Engineer: The target is a Bacteroidota membrane protein with an HD superfamily hydrolase domain, a YqfF ortholog. The site is a mostly helical surface that mixes nonpolar and charged side chains.

The target sequence is: MYHDIGKLGSPIFFTENQNNGLNPHEKMPYDESAQIVIHHIESGIKMAQKEKLPRQIIDFIATHQGTMQTKYFYNSFINQNPDEDVDISMFSYPGPTPFTKETAVLMMADSVEAASRSLKSYTDDEIDRLVENIINSQIAEDQFIEAPITFKEISQVKDIFKQKLKNIYHARIEYPELKKKKK

The starting 63-residue minibinder is: MTEIQKITILRAAYLFYRAVRDLDDDGGDDDSRRRFRAALRELRLLVRYYNANDSSLFEEVAQ

Predicted complex (target, then binder):
């Protein structure tokens, strides 16, 4: 089972990273932006139901973001509205949390890929810290307590994602100086 | 279901979900609709293929 974990997360995550740079809700207030991304879960569930897809597909869509806070939008909203009293639940995915190993791995993969698009530097240390910070934040928010995934398996996932990100960014730097590539 | 079958299906499910997300974000333009239909078709083919080879592998959603 855990031998195949890297295949589940890595190929899906990094082969589908087609950058267009556009974010259609970038000009919106941060609380509205949070509601849009949280609403994507409901839209996905409704579309899967409309298309009569199996329950296992619907369960995946429902759980792959767990109950994580949309911290970027929450923090950005608070910074712009420091006197506003807001319900943190407006900035949290509805859950439930993943209850399969595969869905937990996909949650990690999606979050790491999304965060990697914001890196200003792609050194090995920056990539290592990004992967650790994202996944350790998910552990701290109890996202995997219902999933049959061990800490050893989570460590293996981290190592796989670190290596995959390093490989992708090697390919993107266009080899202007081979001496820099030897790191 | 074998682990490879699970991986293949969940990958297709994730691509379907991303296509729905893009459809919402892009206002249903022709490109996002085309990508949605392609993702849905691929996911349906995989579900049918695995059900045909291992009957009752997936339960259909009630209504």
């Amino acid at each position: 089972m855990y031998h195949d974990i890297g295949k589940l997360g890595s190929p899906i995550f990094f082969t589908e990273n087609q950058n267009n740079g556009l974010n259609p809700h970038e000009k919106m207030p941060y609380d509205e932006s949070a509601q849009i991304v949280i609403h994507h879960i409901e839209s996905g569930i409704k579309m899967a139901q409309k298309e009569k897809l199996p329950r296992q597909i619907i369960d995946f869509i429902a759980t792959h973001q767990g109950t994580m806070q949309t911290k970027y939008f929450y923090n950005s909203f608070i910074n712009q509205n420091p006197d506003e009293d807001v319900d943190i639940s407006m900035f949290s995915y509805p859950g439930p949390t993943p209850f399969t190993k595969e869905t937990a791995v996909l949650m990690m993969a999606d979050s790491v890929e999304a965060a990697s698009r914001s890196l200003k530097s792609y050194t090995d240390d920056e990539i290592d810290r990004l992967v650790e910070n994202i996944i350790n934040s998910q552990i701290a928010e109890d996202q995997f307590i219902e999933a049959p995934i061990t800490f050893k398996e989570i460590s293996q996932v981290k190592d796989i994602f670190k290596q995959k990100l390093k490989n992708i960014y090697h390919a993107r730097i266009e080899y202007p100086e081979l001496k820099k590539k030897k790191k | 279901m074998t682990e490879i079958q699970k991986i293949t299906i969940l990958r297709a499910a994730y691509l379907f979900y991303r296509a729905v997300r893009d459809l919402d974000d892009d206002g249903g333009d022709d490109d996002s609709r085309r990508r949605f239909r392609a993702a849905l078709r691929e996911l349906r083919l995989l579900v049918r293929y695995y059900n045909a080879n291992d009957s009752s592998l997936f339960e259909e959603v009630a209504q």

Analyst: Every structure and effect on binding here is a computational prediction, not a measurement. Each design is built on the best one so far, the incumbent, and compared with it.

Engineer: Should binder tyrosine 14 to tryptophan, phenylalanine 36 to tryptophan and leucine 43 to phenylalanine go into affinity maturation?

Analyst: No; they are predicted to undermine binding severely. Binder Tyr14 lies against target Ile12 and Phe60 and hydrogen-bonds to Asp110. Binder Phe36 covers target Met47, and binder Leu43 meets target Leu53 and Ile57. The variant has no reliable placement. Enlarging three contact residues may overcrowd the interface, but none can be singled out.

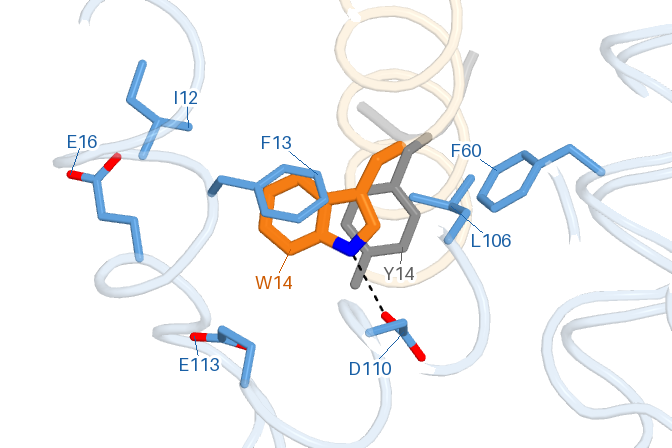
Tyrosine 14 to tryptophan near target Ile12, Phe60 and Asp110, with the old side chain gray, the new one orange and target residues blue. Dashes in these pictures mark polar contacts in a single prediction; only those that persist from model to model count as bonds in the text.

Engineer: Is lysine 6 to threonine with arginine 44 to glutamate neutral for binding?

Analyst: No, it is modelled as strongly detrimental. Binder Arg44, on the second helix, forms a salt bridge with target Glu51 and hydrogen-bonds to its backbone. Glutamate puts two negative charges together instead, and the binder shifts. Repulsion is a plausible cause, though binder position 6 also loses a glancing contact with target Glu102.

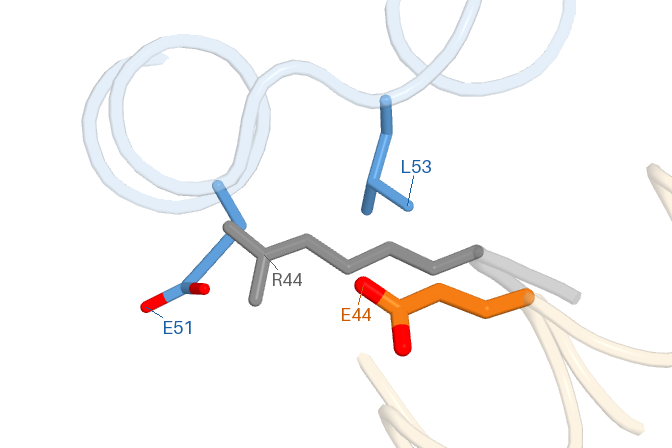
Arginine 44 to glutamate beside target Glu51 and Leu53.

Engineer: Tighter or looser binding after leucine 40 to phenylalanine and phenylalanine 58 to arginine?

Analyst: Much looser, by prediction. Binder Leu40 rests on target Glu51 and Leu53, while Phe58, in the binder's tail loop, rests on target Pro54 and Gln56. No dependable arrangement emerges afterward, so the added bulk, the new charge or both could be responsible.

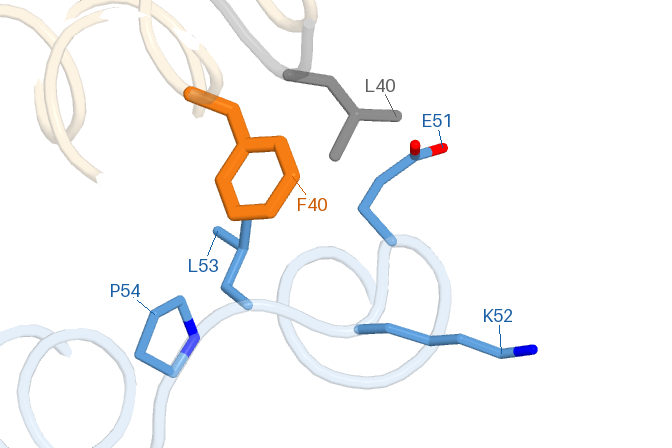
Leucine 40 to phenylalanine near target Glu51, Leu53 and Pro54.

Engineer: Should arginine 18 to leucine and leucine 43 to phenylalanine go forward?

Analyst: No; they are expected to weaken binding greatly. Binder Arg18 sits near target Arg117, so removing its charge might look helpful, yet the complex becomes uncertain. Both designs with binder Phe43 fare badly, suggesting that a ring fits poorly against target Leu53 and Ile57, although neither isolates it.

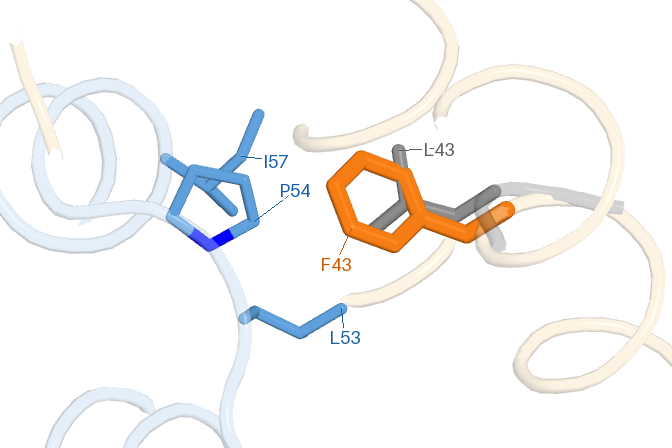
Leucine 43 to phenylalanine, overlaid on the earlier design's pose, near target Leu53, Pro54 and Ile57.

Engineer: Is leucine 10 to alanine with phenylalanine 36 to asparagine a neutral change?

Analyst: No, the computed effect is very detrimental. Binder Leu10, on the first helix, fits against target Phe60, Glu102 and Leu106. Alanine has far less reach, and asparagine replaces the ring over target Met47 with a small polar group. Lost nonpolar surface may explain why the binder finds no settled position.

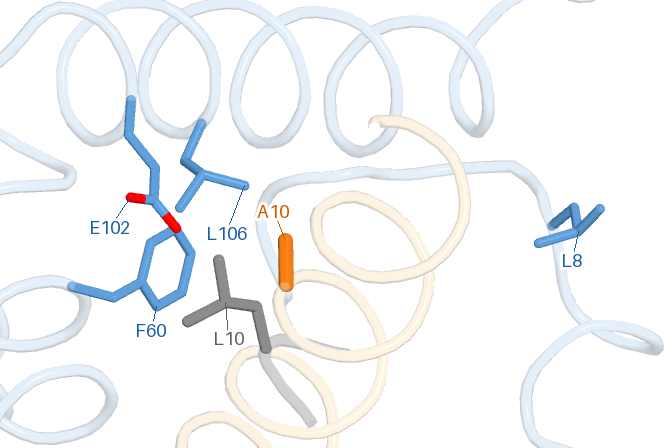
Leucine 10 to alanine near target Phe60, Glu102 and Leu106.

Engineer: Tighter or looser after phenylalanine 16 to tyrosine alone?

Analyst: Far looser in the prediction. Binder Phe16 nestles among target Met47, Ala48, Leu53 and Ile61, all nonpolar. Tyrosine adds only a hydroxyl, yet leaves no trustworthy bound structure. That pocket probably lacks the room or the hydrogen-bond partner that a buried hydroxyl needs.

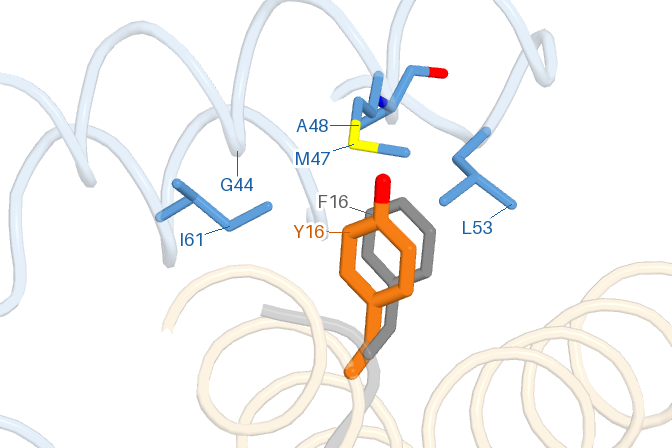
Phenylalanine 16 to tyrosine among target Met47, Ala48, Leu53 and Ile61.

Engineer: Does isoleucine 7 to leucine belong in affinity maturation?

Analyst: No; it is predicted to undermine binding. Binder Ile7 presses against target Lys7 and Leu8, whereas leucine only grazes target Leu8 and the binder moves. The two side chains are the same size, so the position of the branch appears to matter.

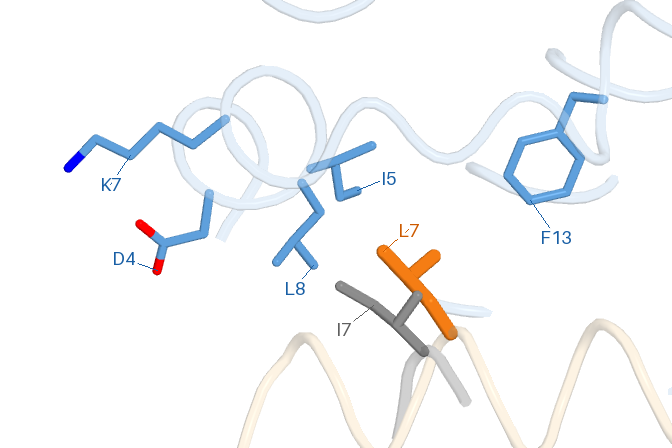
Isoleucine 7 to leucine beside target Lys7 and Leu8.

Engineer: Is leucine 10 to valine neutral as far as binding goes?

Analyst: No, it is computed to be detrimental. Valine keeps target Phe60 and Leu106 but no longer reaches Glu102. The binder repositions, its Tyr14 loses target Phe60, and its Glu59 gains a backbone hydrogen bond to target Gln56. As with alanine, the side chain may simply be too short.

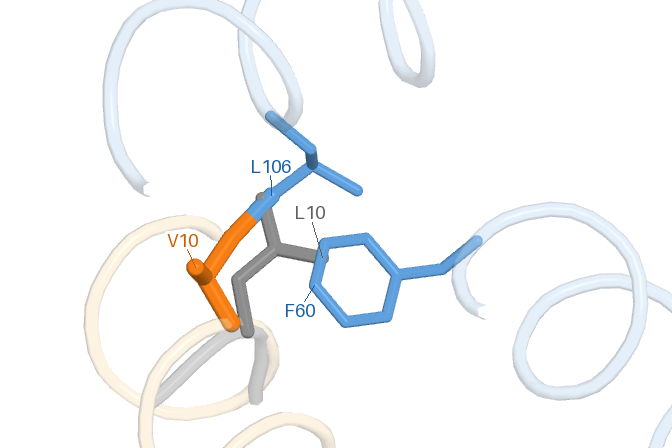
Leucine 10 to valine near target Phe60 and Leu106, with the old binder overlaid on the new pose.

Engineer: Tighter or looser after tyrosine 17 to serine and phenylalanine 36 to leucine?

Analyst: Much looser, as modelled. Binder Tyr17 spans target His40, Ile41, Gly44, Ile61 and His64, a surface that serine is unlikely to cover. The ring facing target Met47 goes too, and with the variant's placement unresolved, the two losses cannot be separated.

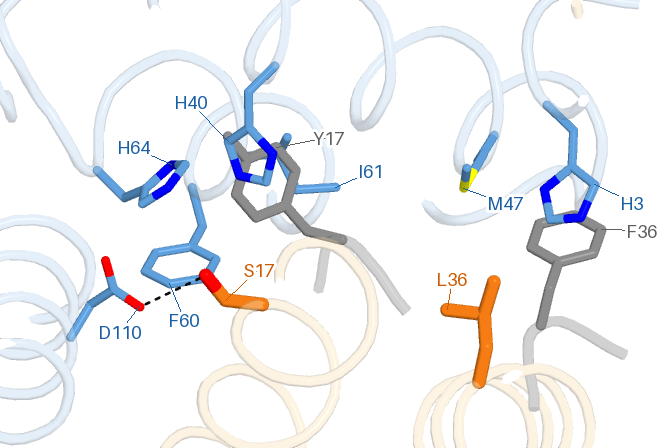
Tyrosine 17 to serine and phenylalanine 36 to leucine near target His40, Met47, Ile61 and His64.

Engineer: Should phenylalanine 16 to arginine and tyrosine 17 to phenylalanine be kept?

Analyst: No; predicted binding falls sharply, and no convincing complex remains. Arginine brings a charge to the nonpolar pocket around target Leu53, the likelier problem given that even tyrosine is poorly tolerated there. The cost of removing binder Tyr17's hydroxyl is unknown.

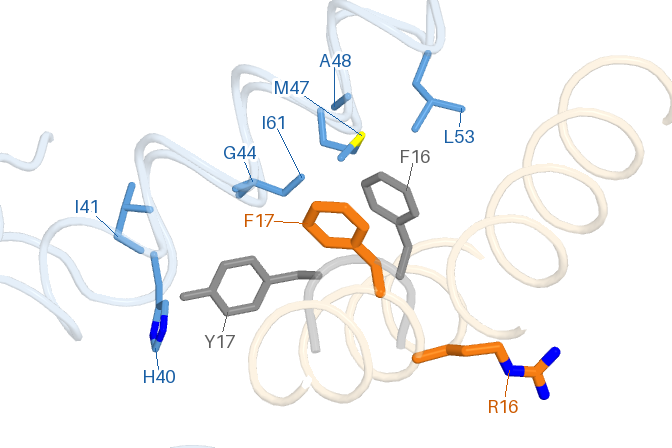
Tyrosine 17 to phenylalanine and phenylalanine 16 to arginine, overlaid on the earlier design's pose, near target His40, Met47, Leu53 and Ile61.

Engineer: Is tyrosine 14 to leucine with valine 47 to isoleucine neutral?

Analyst: No, it is predicted to be beneficial, and this design becomes the incumbent. Binder Leu14 still touches target Phe60 and Asp110 but gives up target Ile12 and the hydrogen bond to Asp110. Binder Ile47 stays on target Pro54. The binder resettles, its Ile7 gaining target Glu102 and Leu106 and its Glu3 forming a salt bridge with target Lys101. The smaller leucine may let the first helix seat better, but either substitution could contribute.

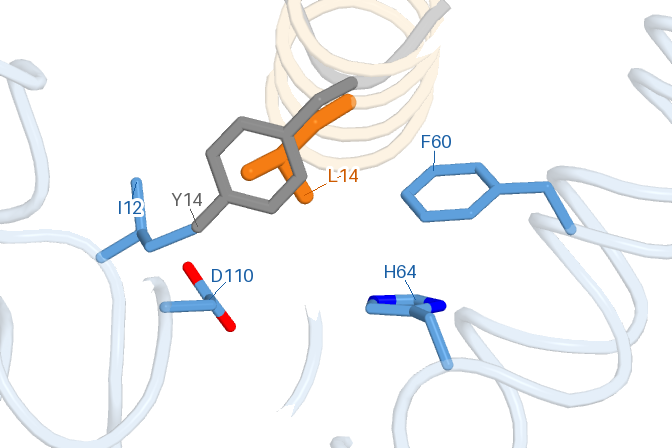
Tyrosine 14 to leucine near target Ile12, Phe60 and Asp110.

Engineer: Tighter or looser after valine 20 to asparagine?

Analyst: Neither, really, in the prediction, so the incumbent stays. Binder Val20 lies over target Ser43, Gly44 and Met47. Asparagine keeps the methionine contact and hydrogen-bonds to the serine, but the binder shifts and its Glu3 loses the bridge to target Lys101. The gains and losses may cancel.

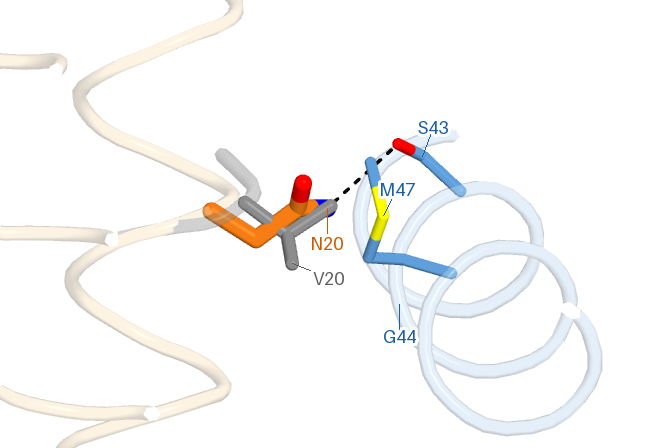
Valine 20 to asparagine beside target Ser43, Gly44 and Met47.

Engineer: Should threonine 8 to isoleucine, phenylalanine 58 to tryptophan and glutamate 59 to proline go into affinity maturation?

Analyst: Yes; they are expected to boost binding, and all three enter the incumbent. Binder Phe58 touches target Pro54 and Gln56, while tryptophan centres on Gln56. Binder position 59 loses a faint contact with that glutamine, position 8 has no steady partner either way, and binder Val61 gains target Thr100. These contacts do not clearly explain the gain, though proline might stiffen the loop.

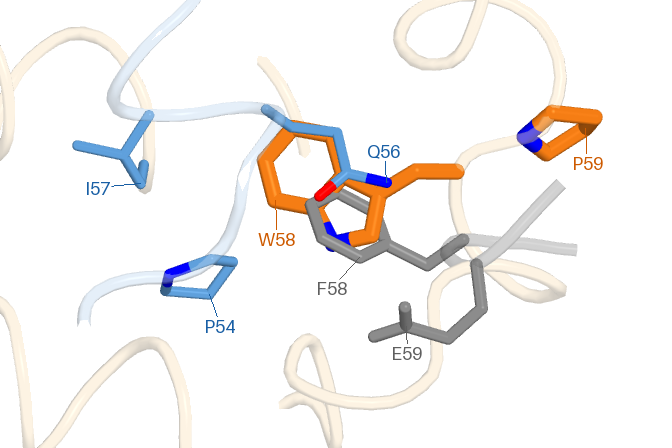
Phenylalanine 58 to tryptophan and glutamate 59 to proline near target Pro54, Gln56 and Ile57.

Engineer: Is glutamate 3 to serine a neutral change?

Analyst: No, it is modelled as beneficial and joins the incumbent. Binder Glu3, near the start of the first helix, sits close to the similarly negative target Glu102. Serine fits against that glutamate and hydrogen-bonds to it, apparently turning a repulsion into an attraction.

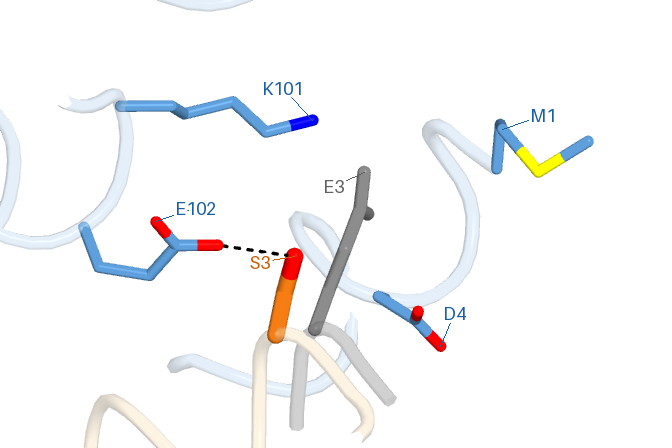
Glutamate 3 to serine near target Lys101 and Glu102.

Engineer: Tighter or looser after valine 61 to alanine?

Analyst: Neither, as computed, and the incumbent keeps valine. Both side chains touch target Phe99 from the binder's tail, so valine's two extra methyl groups seem to add little.

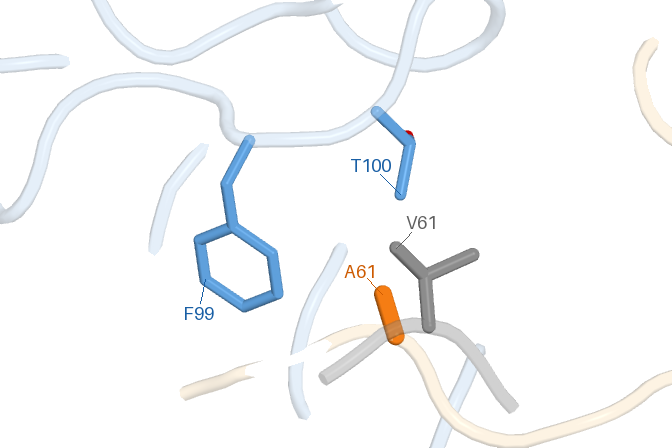
Valine 61 to alanine beside target Phe99 and Thr100.

Engineer: Should tyrosine 17 to tryptophan and leucine 40 to phenylalanine go forward?

Analyst: No; they are predicted to undermine binding badly. Binder Tyr17 occupies the space lined by target His40, Ile61 and His64, and binder Leu40 leans on target Glu51. With both enlarged, the binder cannot be placed with confidence. Crowding is plausible at either spot, and binder Phe40 also appears in an earlier design that fares poorly.

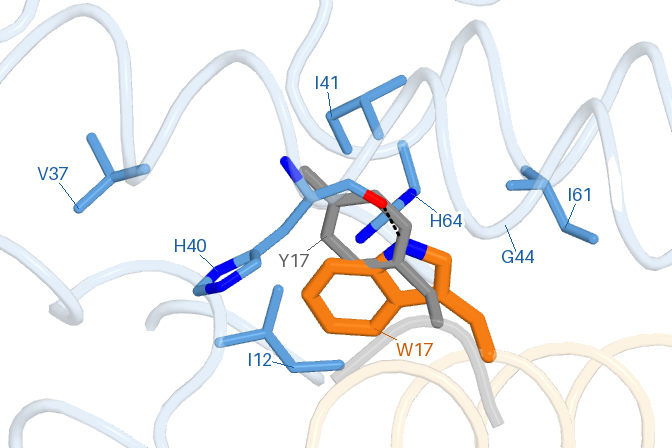
Tyrosine 17 to tryptophan among target His40, Ile41, Ile61 and His64.

Engineer: Which design is best overall?

Analyst: The incumbent, predicted to bind far better than the start. It carries glutamate 3 to serine, threonine 8 to isoleucine, tyrosine 14 to leucine, valine 47 to isoleucine, phenylalanine 58 to tryptophan and glutamate 59 to proline.

Its sequence is: MTSIQKIIILRAALLFYRAVRDLDDDGGDDDSRRRFRAALRELRLLIRYYNANDSSLWPEVAQ

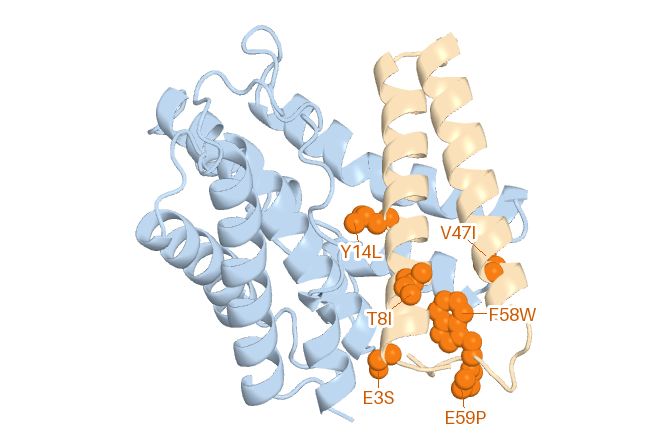
The whole final complex, with the target pale blue, the binder pale orange and side chains that differ from the start as orange spheres.

Engineer: What does this target want from a binder?

Analyst: The predictions favor a closely fitted, largely nonpolar face on the first helix. Single substitutions support binder Ile7 against target Leu8, binder Leu10 against target Phe60 and Leu106, and especially binder Phe16 in the pocket by target Met47 and Leu53. Combined substitutions suggest, less firmly, keeping the binder's aromatic Tyr17, Phe36 and Trp58 and its aliphatic Leu14, Leu40, Leu43 and Ile47.

Around that core, they favor partners for the target's acids: a small hydrogen-bond donor at binder position 3 for target Glu102, and probably binder Arg44 for target Glu51. Binder position 20 tolerates asparagine, and position 61 alanine. They disfavor like charges beside those glutamates, polar groups at binder position 16, a shorter side chain at 10, altered branching at 7, and enlarging several core residues at once.